Substitutions in a minibinder against a response regulator receiver domain

The target is a response regulator receiver domain-containing protein from Pelagibacterium luteolum.

Target sequence: MIRVLYVEDESLLAISVEEVMESEGYRVQLAHDGDEGLELASSFNPQIIVTDYMMPRLDGLSMVRKLREAGVTVPVIVTTAVPEESLSPELQEQYDIYLGKPFTDAEIIDALRRFNVTV

Starting binder sequence: SPFAAYANMTRAEIMERLAEIRRRMESEAEYRIARSSSPEDVARAIYKFRVMWQQVEARMYRRMAAQ

Folding the sequences together gives this model.
Amino acid sequence: MIRVLYVEDESLLAISVEEVMESEGYRVQLAHDGDEGLELASSFNPQIIVTDYMMPRLDGLSMVRKLREAGVTVPVIVTTAVPEESLSPELQEQYDIYLGKPFTDAEIIDALRRFNVTV
Amino acid sequence: SPFAAYANMTRAEIMERLAEIRRRMESEAEYRIARSSSPEDVARAIYKFRVMWQQVEARMYRRMAAQ
């Protein structure tokens, strides 16, 4: 099963989206903030990261930048209500797919399937 | 599809998973309510639980019906 780290601080939304991904055969680990995301990236060894952007303390794209600096190169989907065109070029380099909130079940699954990840 | 987790599950197994998701969501809502500082925050937590649970439940039943 492809391993997905899902970083989202809204717990009920996180559980709902986790269910969507698990129903499509992904193995999902939740992280509830960017610091937990950093910790779990090493222990869970994800093949894909899905992260919210606007989170308190450590935001999702700053988390990804730290992971990249540590040599983590896995594909990243950013989920956010912030328009993509308002993100700086430096922020846009941290993710591979932008997924605007609100997104549908099909949209998150289609985004995950765009990556050519080996099991 | 080798990634379709529900393709190999019985109806009973799917219902057990649905019940477990319900318990997780109830626990999170109860935790949030216990830490709420106002009646408005309590009402919001209850409303969010209802909306999110209804979406999960509806999704699960649609998937079972499509099998």

Every structure and binding outcome described here comes from prediction, and none has been measured.

The first step is Y6F+R59K. The binder's Y6, in its N-terminal loop, hydrogen-bonds to target E19 and rests against S23. Its R59, on helix 2, forms salt bridges with target E19 and D105, hydrogen-bonds to S16 and touches V20. In this variant, the binder's predicted hold on the target is much weaker, and no reliable complex emerges. Both substitutions look conservative, but phenylalanine lacks the hydroxyl and lysine has less scope for bridging several partners, so either could be responsible.

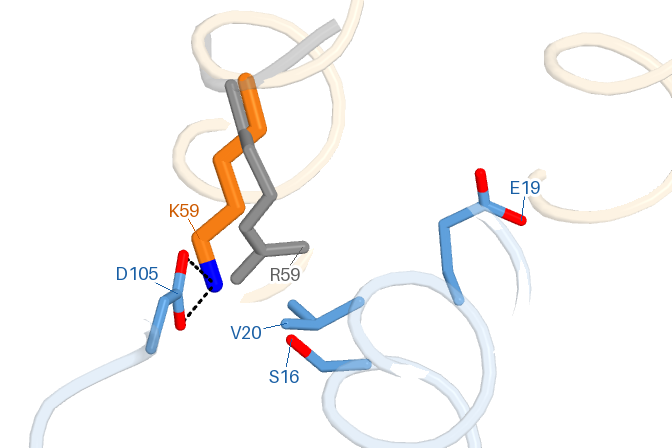
R59K beside target S16, E19, V20 and D105, with the old side chain gray, the new one orange and target residues blue. Dashes in these pictures mark polar contacts in a single prediction; only those that persist from model to model count as bonds in the text.

Next comes E28I+V56L+M60L+R63K. On helix 1, E28 hydrogen-bonds to target S11. On helix 2, V56 lies against target S16 and M60 against E19, while R63 pairs with E19 and hydrogen-bonds to S23. What these substitutions do to predicted binding is weaken it greatly. The binder cannot be placed with confidence, leaving no contacts to show which change does the damage.

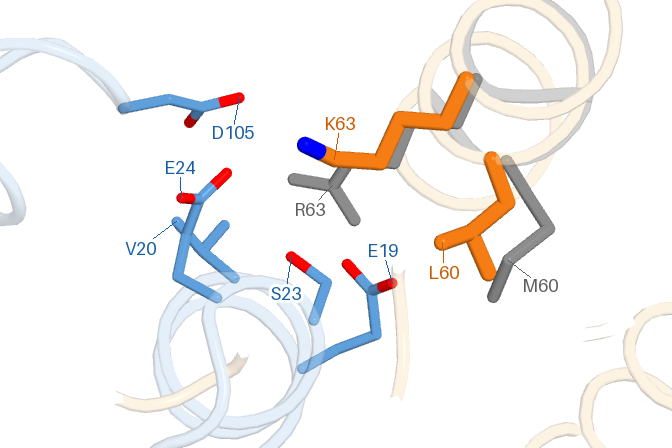
R63K and M60L, laid onto the baseline pose, with target E19, V20, S23, E24 and D105.

A5E+R17Y+R59A changes a loop alanine that grazes target E22, S23 and G25, a helix 1 arginine paired with target E22, and the arginine between target E19 and D105. Carrying these, the binder is predicted to be impaired relative to the baseline. It docks differently: E5 has no stable partner, Y17 brushes target S11 and L12, and A59 sits against S16. Removing two positive charges and adding a negative one probably suits this acidic surface poorly.

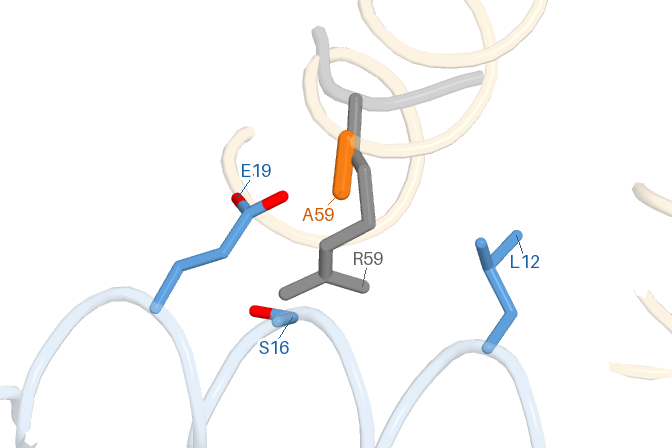
R59A, with the old binder laid onto the new pose, near target L12, S16 and E19.

In the baseline, binder R32 skims target E10, K48 forms a salt bridge with that glutamate, and M52 covers target L12 and L13. What is modeled here is R32H+K48D+M52Y, and it appears to impair binding severely. No convincing arrangement is found. An aspartate at 48 would face a like charge, and tyrosine may be too bulky for the site on the leucines.

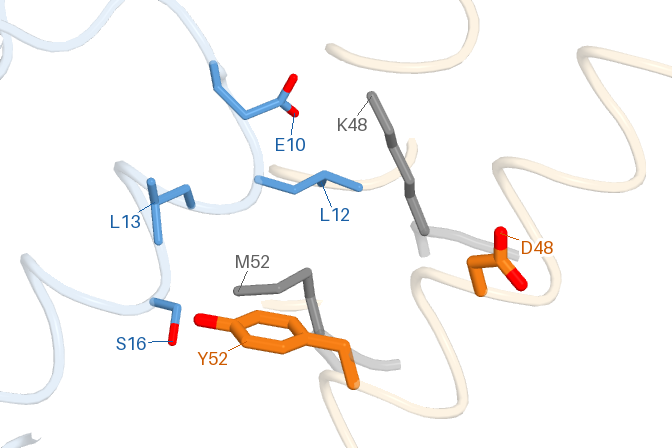
M52Y and K48D, laid onto the baseline pose, with target E10, L12, L13 and S16.

A4G+I21V+R24V+R32H alters two marginal binder residues, A4 and R32, along with I21, which leans on target E19, and R24, which lies along target I15 and pairs with E18. The variant's computed hold on the target is far weaker, and its position is uncertain. Valine can neither reach as far as the old residues nor form a salt bridge, so helix 1 plausibly loses much of its footing.

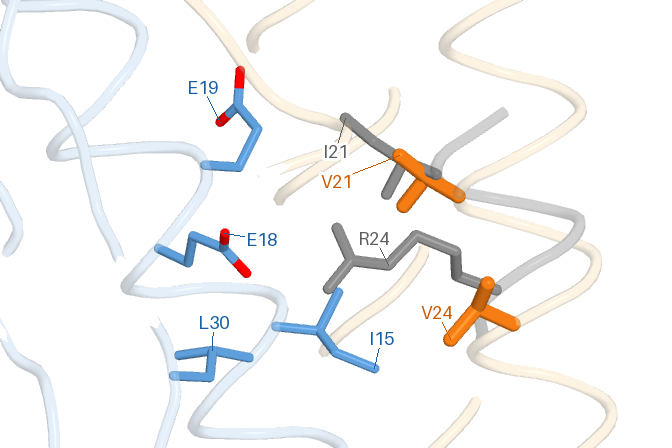
R24V and I21V with target I15, E18, E19 and L30.

K48I+M52I+R59T runs along helix 2, replacing the lysine paired with target E10, the methionine over target L12 and L13, and the arginine bridging target E19 and D105. Its effect is to weaken predicted binding sharply. There is no trustworthy complex to inspect, but neither isoleucine nor threonine can pair with a carboxylate, which makes the lost charges the likeliest cause.

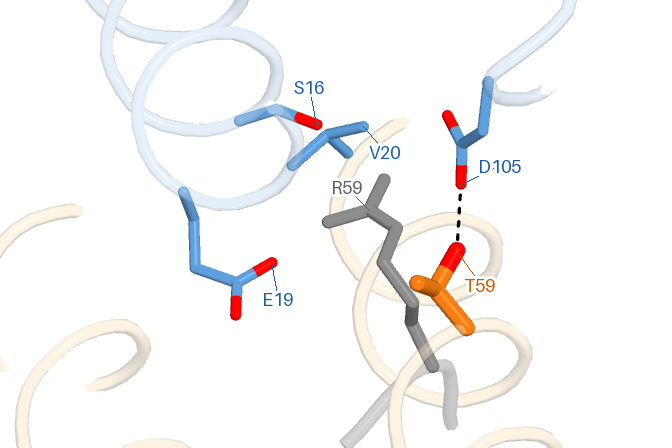
R59T with target S16, E19, V20 and D105.

The next step is F3W+I21V+E28R+R59Y. Binder F3 lightly contacts target S23 and E24, while binder I21 meets target E19, E28 bonds to target S11, and R59 holds its polar network. With these substitutions, the binder is expected to bind far less well than the baseline. It finds no well-defined position. A neutral ring is probably a poor bridge between two acids at 59, although the other changes may contribute.

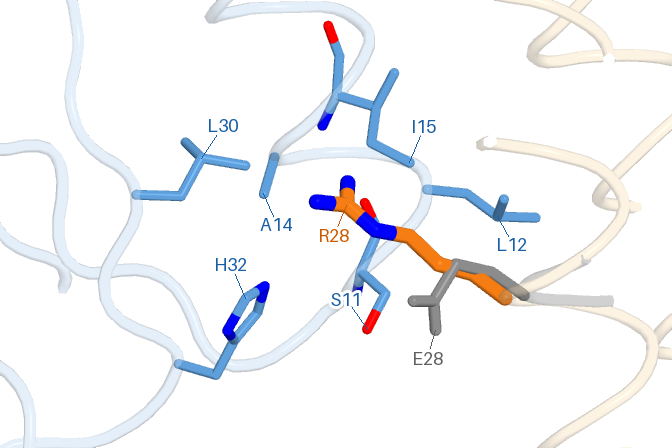
E28R, laid onto the baseline pose, with target S11, L12, A14, I15, L30 and H32.

Binder R59 and R63 converge on target E19, with the former also reaching D105 and the latter S23. R59N+R63H is modeled next, and it appears to impair binding heavily. The prediction settles on no dependable pose. Both replacements can form hydrogen bonds, but they are shorter and largely uncharged, so they may leave the target's acids without partners.

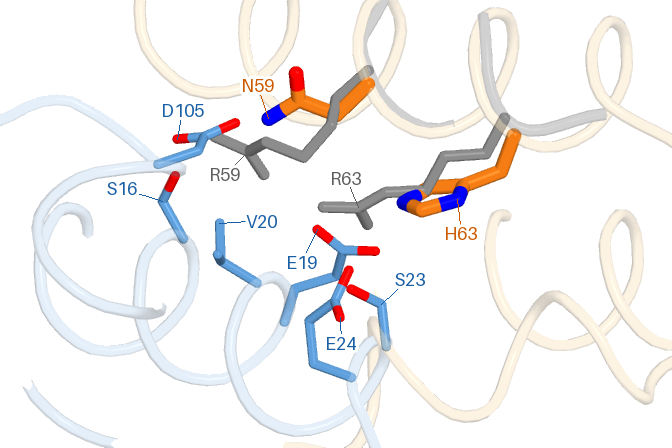
R59N and R63H, laid onto the baseline pose, with target S16, E19, S23 and D105.

E28K+M52E reverses the charge of the residue bonded to target S11 and replaces the methionine on target L12 and L13 with an acid. In this variant, the predicted hold is much weaker, with no clear docking geometry. Pressing a carboxylate against leucines would cost it its water and offer nothing in return, a plausible explanation that cannot be separated from the effect of the lysine.

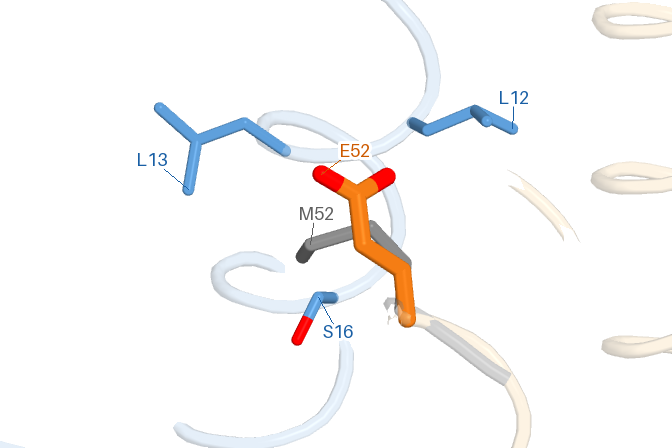
M52E, laid onto the baseline pose, with target L12, L13 and S16.

I21R+R24Y+M25R remakes the contact face of helix 1, where I21 meets target E19, R24 meets I15 and E18, and M25 nestles among L12, I15 and S16. What this does to computed binding is weaken it greatly. No reliable placement results. Arginine at 25 would bring charge into a hydrophobic patch, and tyrosine at 24 gives up a salt bridge, so both are reasonable suspects.

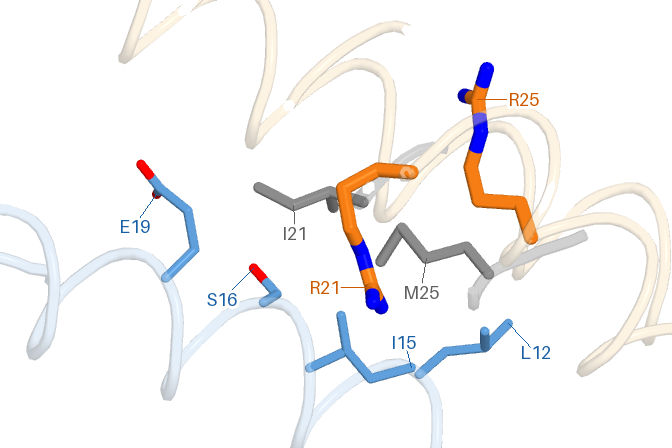
M25R and I21R, laid onto the baseline pose, with target L12, I15, S16 and E19.

A4S+Y6Q+M25I+V56N involves the binder's peripheral A4, the tyrosine bonded to target E19, the methionine on target L12 and I15, and the valine against target S16. Carrying it, the binder is predicted to be badly impaired relative to the baseline. The complex is too uncertain to read. Losing the aromatic ring and altering two nonpolar contacts may loosen several parts of the interface together.

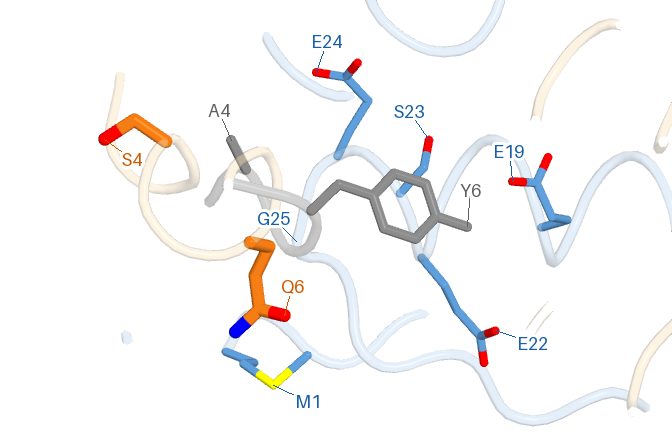
Y6Q and A4S, laid onto the baseline pose, with target E19, E22, S23, E24 and G25.

In the binder's loop, A4 grazes target S23, E24 and G25, while Y6 engages target E19 and S23. The modeled change is A4E+Y6W, and it appears to impair binding. E4 makes no lasting contact, and W6 lies against target E22 and S23 without bonding to E19. A larger ring may not compensate for the missing hydroxyl, and the added acid may be repelled by target E24.

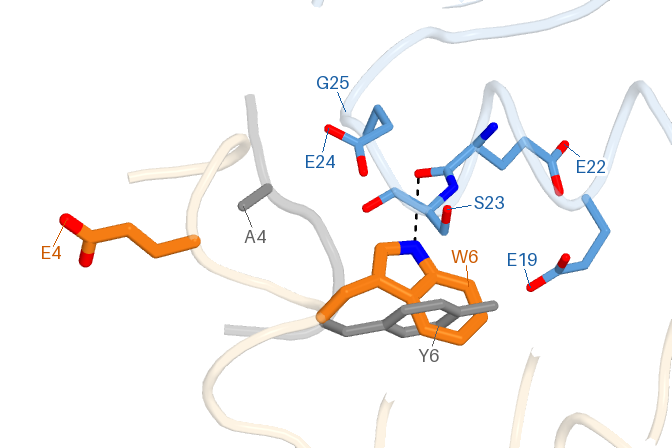
Y6W and A4E with target E19, E22, S23, E24 and G25.

R17K+M52V+R63Y replaces the arginine paired with target E22, the methionine on target L12 and L13, and the arginine reaching target E19 and S23. In this variant, the binder's predicted hold is stronger, and it becomes the baseline. K17 keeps the salt bridge, and V52 retains the contact with L12. Y63 both hydrogen-bonds to and lies against target E19 and S23. Position 63 therefore need not be charged. A fairly rigid ring that combines packing with hydrogen bonding may explain the gain, though no substitution is tested alone.

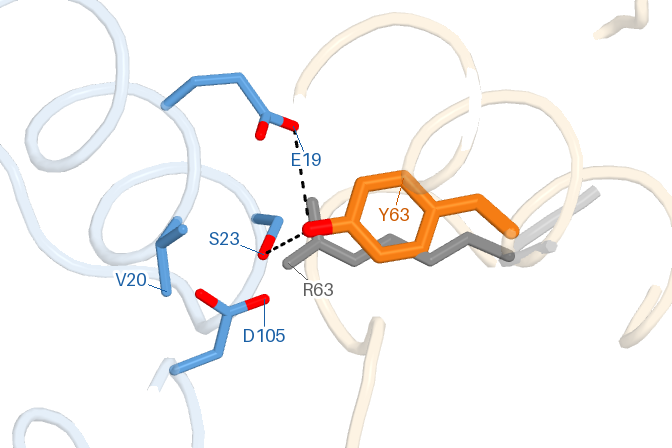
R63Y with target E19, V20, S23 and D105.

On that baseline comes A4R+R11E+E28T+M60F. Binder A4 now shares a backbone hydrogen bond with target S23, R11 has no regular partner, E28 bonds to target S11, and M60 rests on E19. What the set does to predicted binding is strengthen it, and all four substitutions are carried forward. R4 keeps the backbone bond, lies against target E24 and hydrogen-bonds to that residue's backbone. Binder E11 stays out of contact, T28 trades target S11 for packing against L12, and F60 covers E19. The extra loop contacts and the small side chain against the leucine could both help.

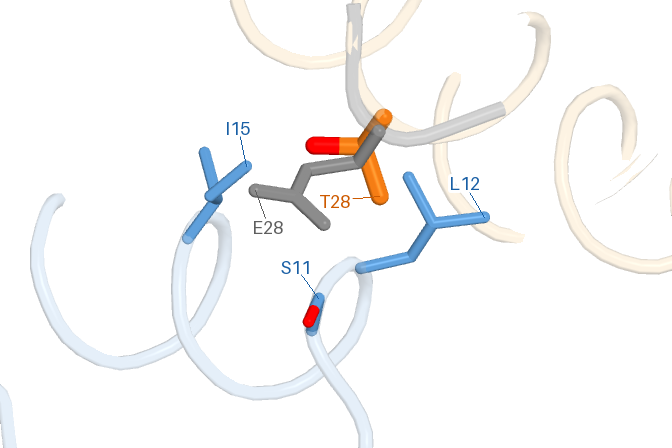
E28T with target S11, L12 and I15.

R4Q+A5Y+F49M+R59H follows. Binder R4 and A5 both bond through their backbones to target S23, F49 just reaches target L12, and R59 still links target S16, E19 and D105. With this set, the binder is expected to be far poorer at binding than the baseline. No credible pose remains. Histidine is probably too short and too weakly charged to stand in for arginine, though the loop changes could also matter.

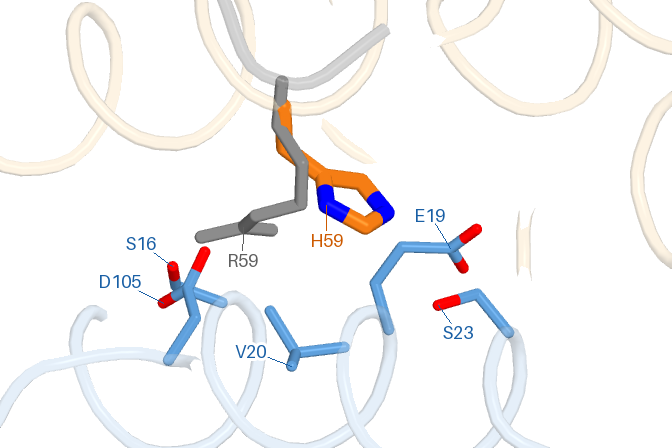
R59H with target S16, E19, V20, S23 and D105.

The backbone of binder F3 now hydrogen-bonds to target E24, Y6 still bonds to target E19, and T28 sits on L12. Modeled here is F3G+Y6I+T28A, which appears to impair binding greatly. G3 loses steady contact, I6 touches target S23 without bonding to E19, and A28 only brushes the surface. Binder A5 also lets go of target S23, and Y63 stops packing against E19. A more flexible loop without its tyrosine anchor may be loosening the neighboring contacts.

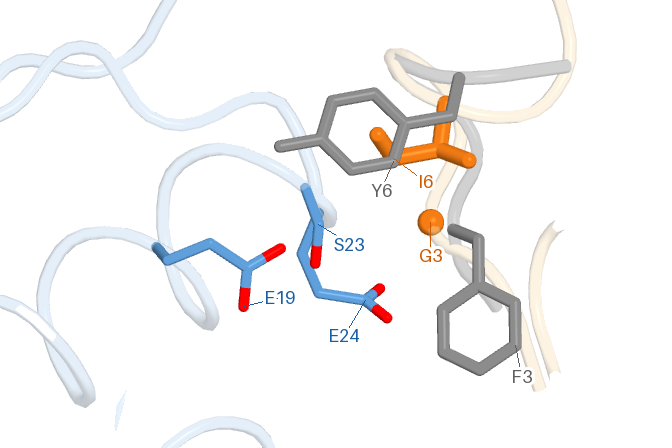
Y6I and F3G with target E19, S23 and E24.

F3D+A5P changes two loop residues whose backbones bond to target E24 and S23, respectively. The variant's computed hold on the target is stronger, and it becomes the baseline. D3 has no consistent partner, P5 only skims the target, and R4 loses its backbone bond to S23. In exchange, binder Y6 makes its own backbone bond to target S23 and gains packing against E19 and E22. Proline restricts the backbone and may help seat the tyrosine, although the aspartate's contribution is unresolved.

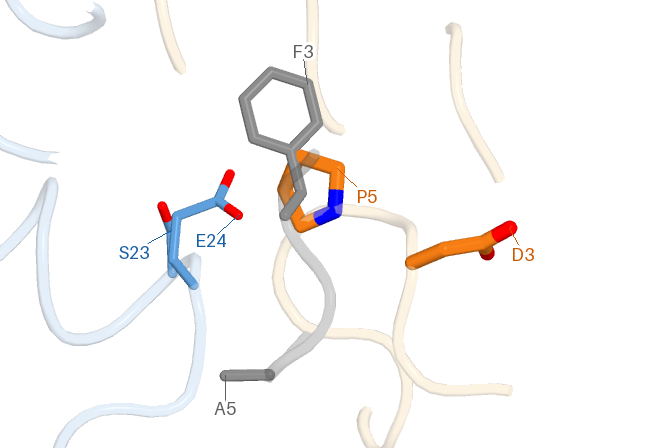
A5P and F3D, with the old binder laid onto the new pose, near target S23 and E24.

S1N+R22K+M25L changes two binder residues without steady target contacts and the methionine on target L12 and I15. Carrying it, the binder is essentially unchanged in predicted binding, so the baseline stays. N1 and K22 remain unengaged, and L25 touches the same two target residues, suggesting that leucine supplies a comparable hydrophobic surface.

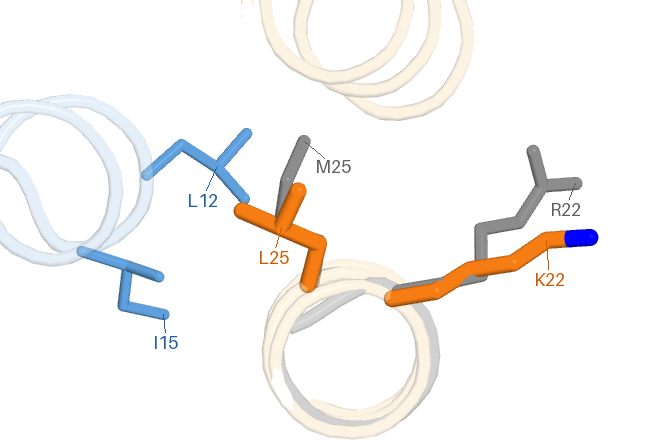
M25L and R22K with target L12 and I15.

The best design carries F3D+A4R+A5P+R11E+R17K+E28T+M52V+M60F+R63Y. It is predicted to bind far better than the starting binder, and its interface is modeled with confidence.

Final sequence: SPDRPYANMTEAEIMEKLAEIRRRMESTAEYRIARSSSPEDVARAIYKFRVVWQQVEARFYRYMAAQ

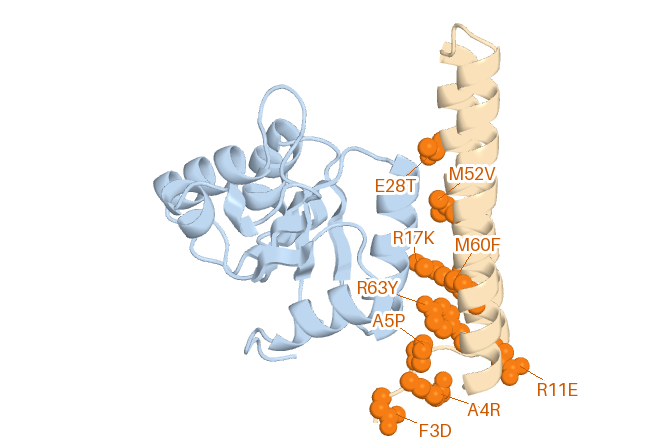
The whole final complex, with the target pale blue, the binder pale orange and side chains that differ from the start as orange spheres.

The predictions favor a binder that follows the target helix from S11 to E24, meeting its acids with positive charges and tyrosine hydroxyls and covering L12 and I15 with nonpolar surface. Because substitutions always come in groups, the preferences at single positions are inferences.

Target E19 is the center of the site, surrounded by binder Y6, I21, R59, F60 and Y63. Arginine is favored at 59, where it also reaches target S16 and D105, and tyrosine at 6, in a loop that lets it sit closely. Every variant replacing either is predicted to bind worse. Around that center, binder K17, R24 and K48 pair with target E22, E18 and E10, respectively. The nonpolar contacts suit modest side chains on the binder: methionine or leucine at 25, threonine at 28, and valine at 52 and 56. The predictions disfavor stripping the positive charges at 17, 24, 48 or 59, setting an acid opposite target E10, and pushing charged side chains onto the hydrophobic patch from positions 25 or 52.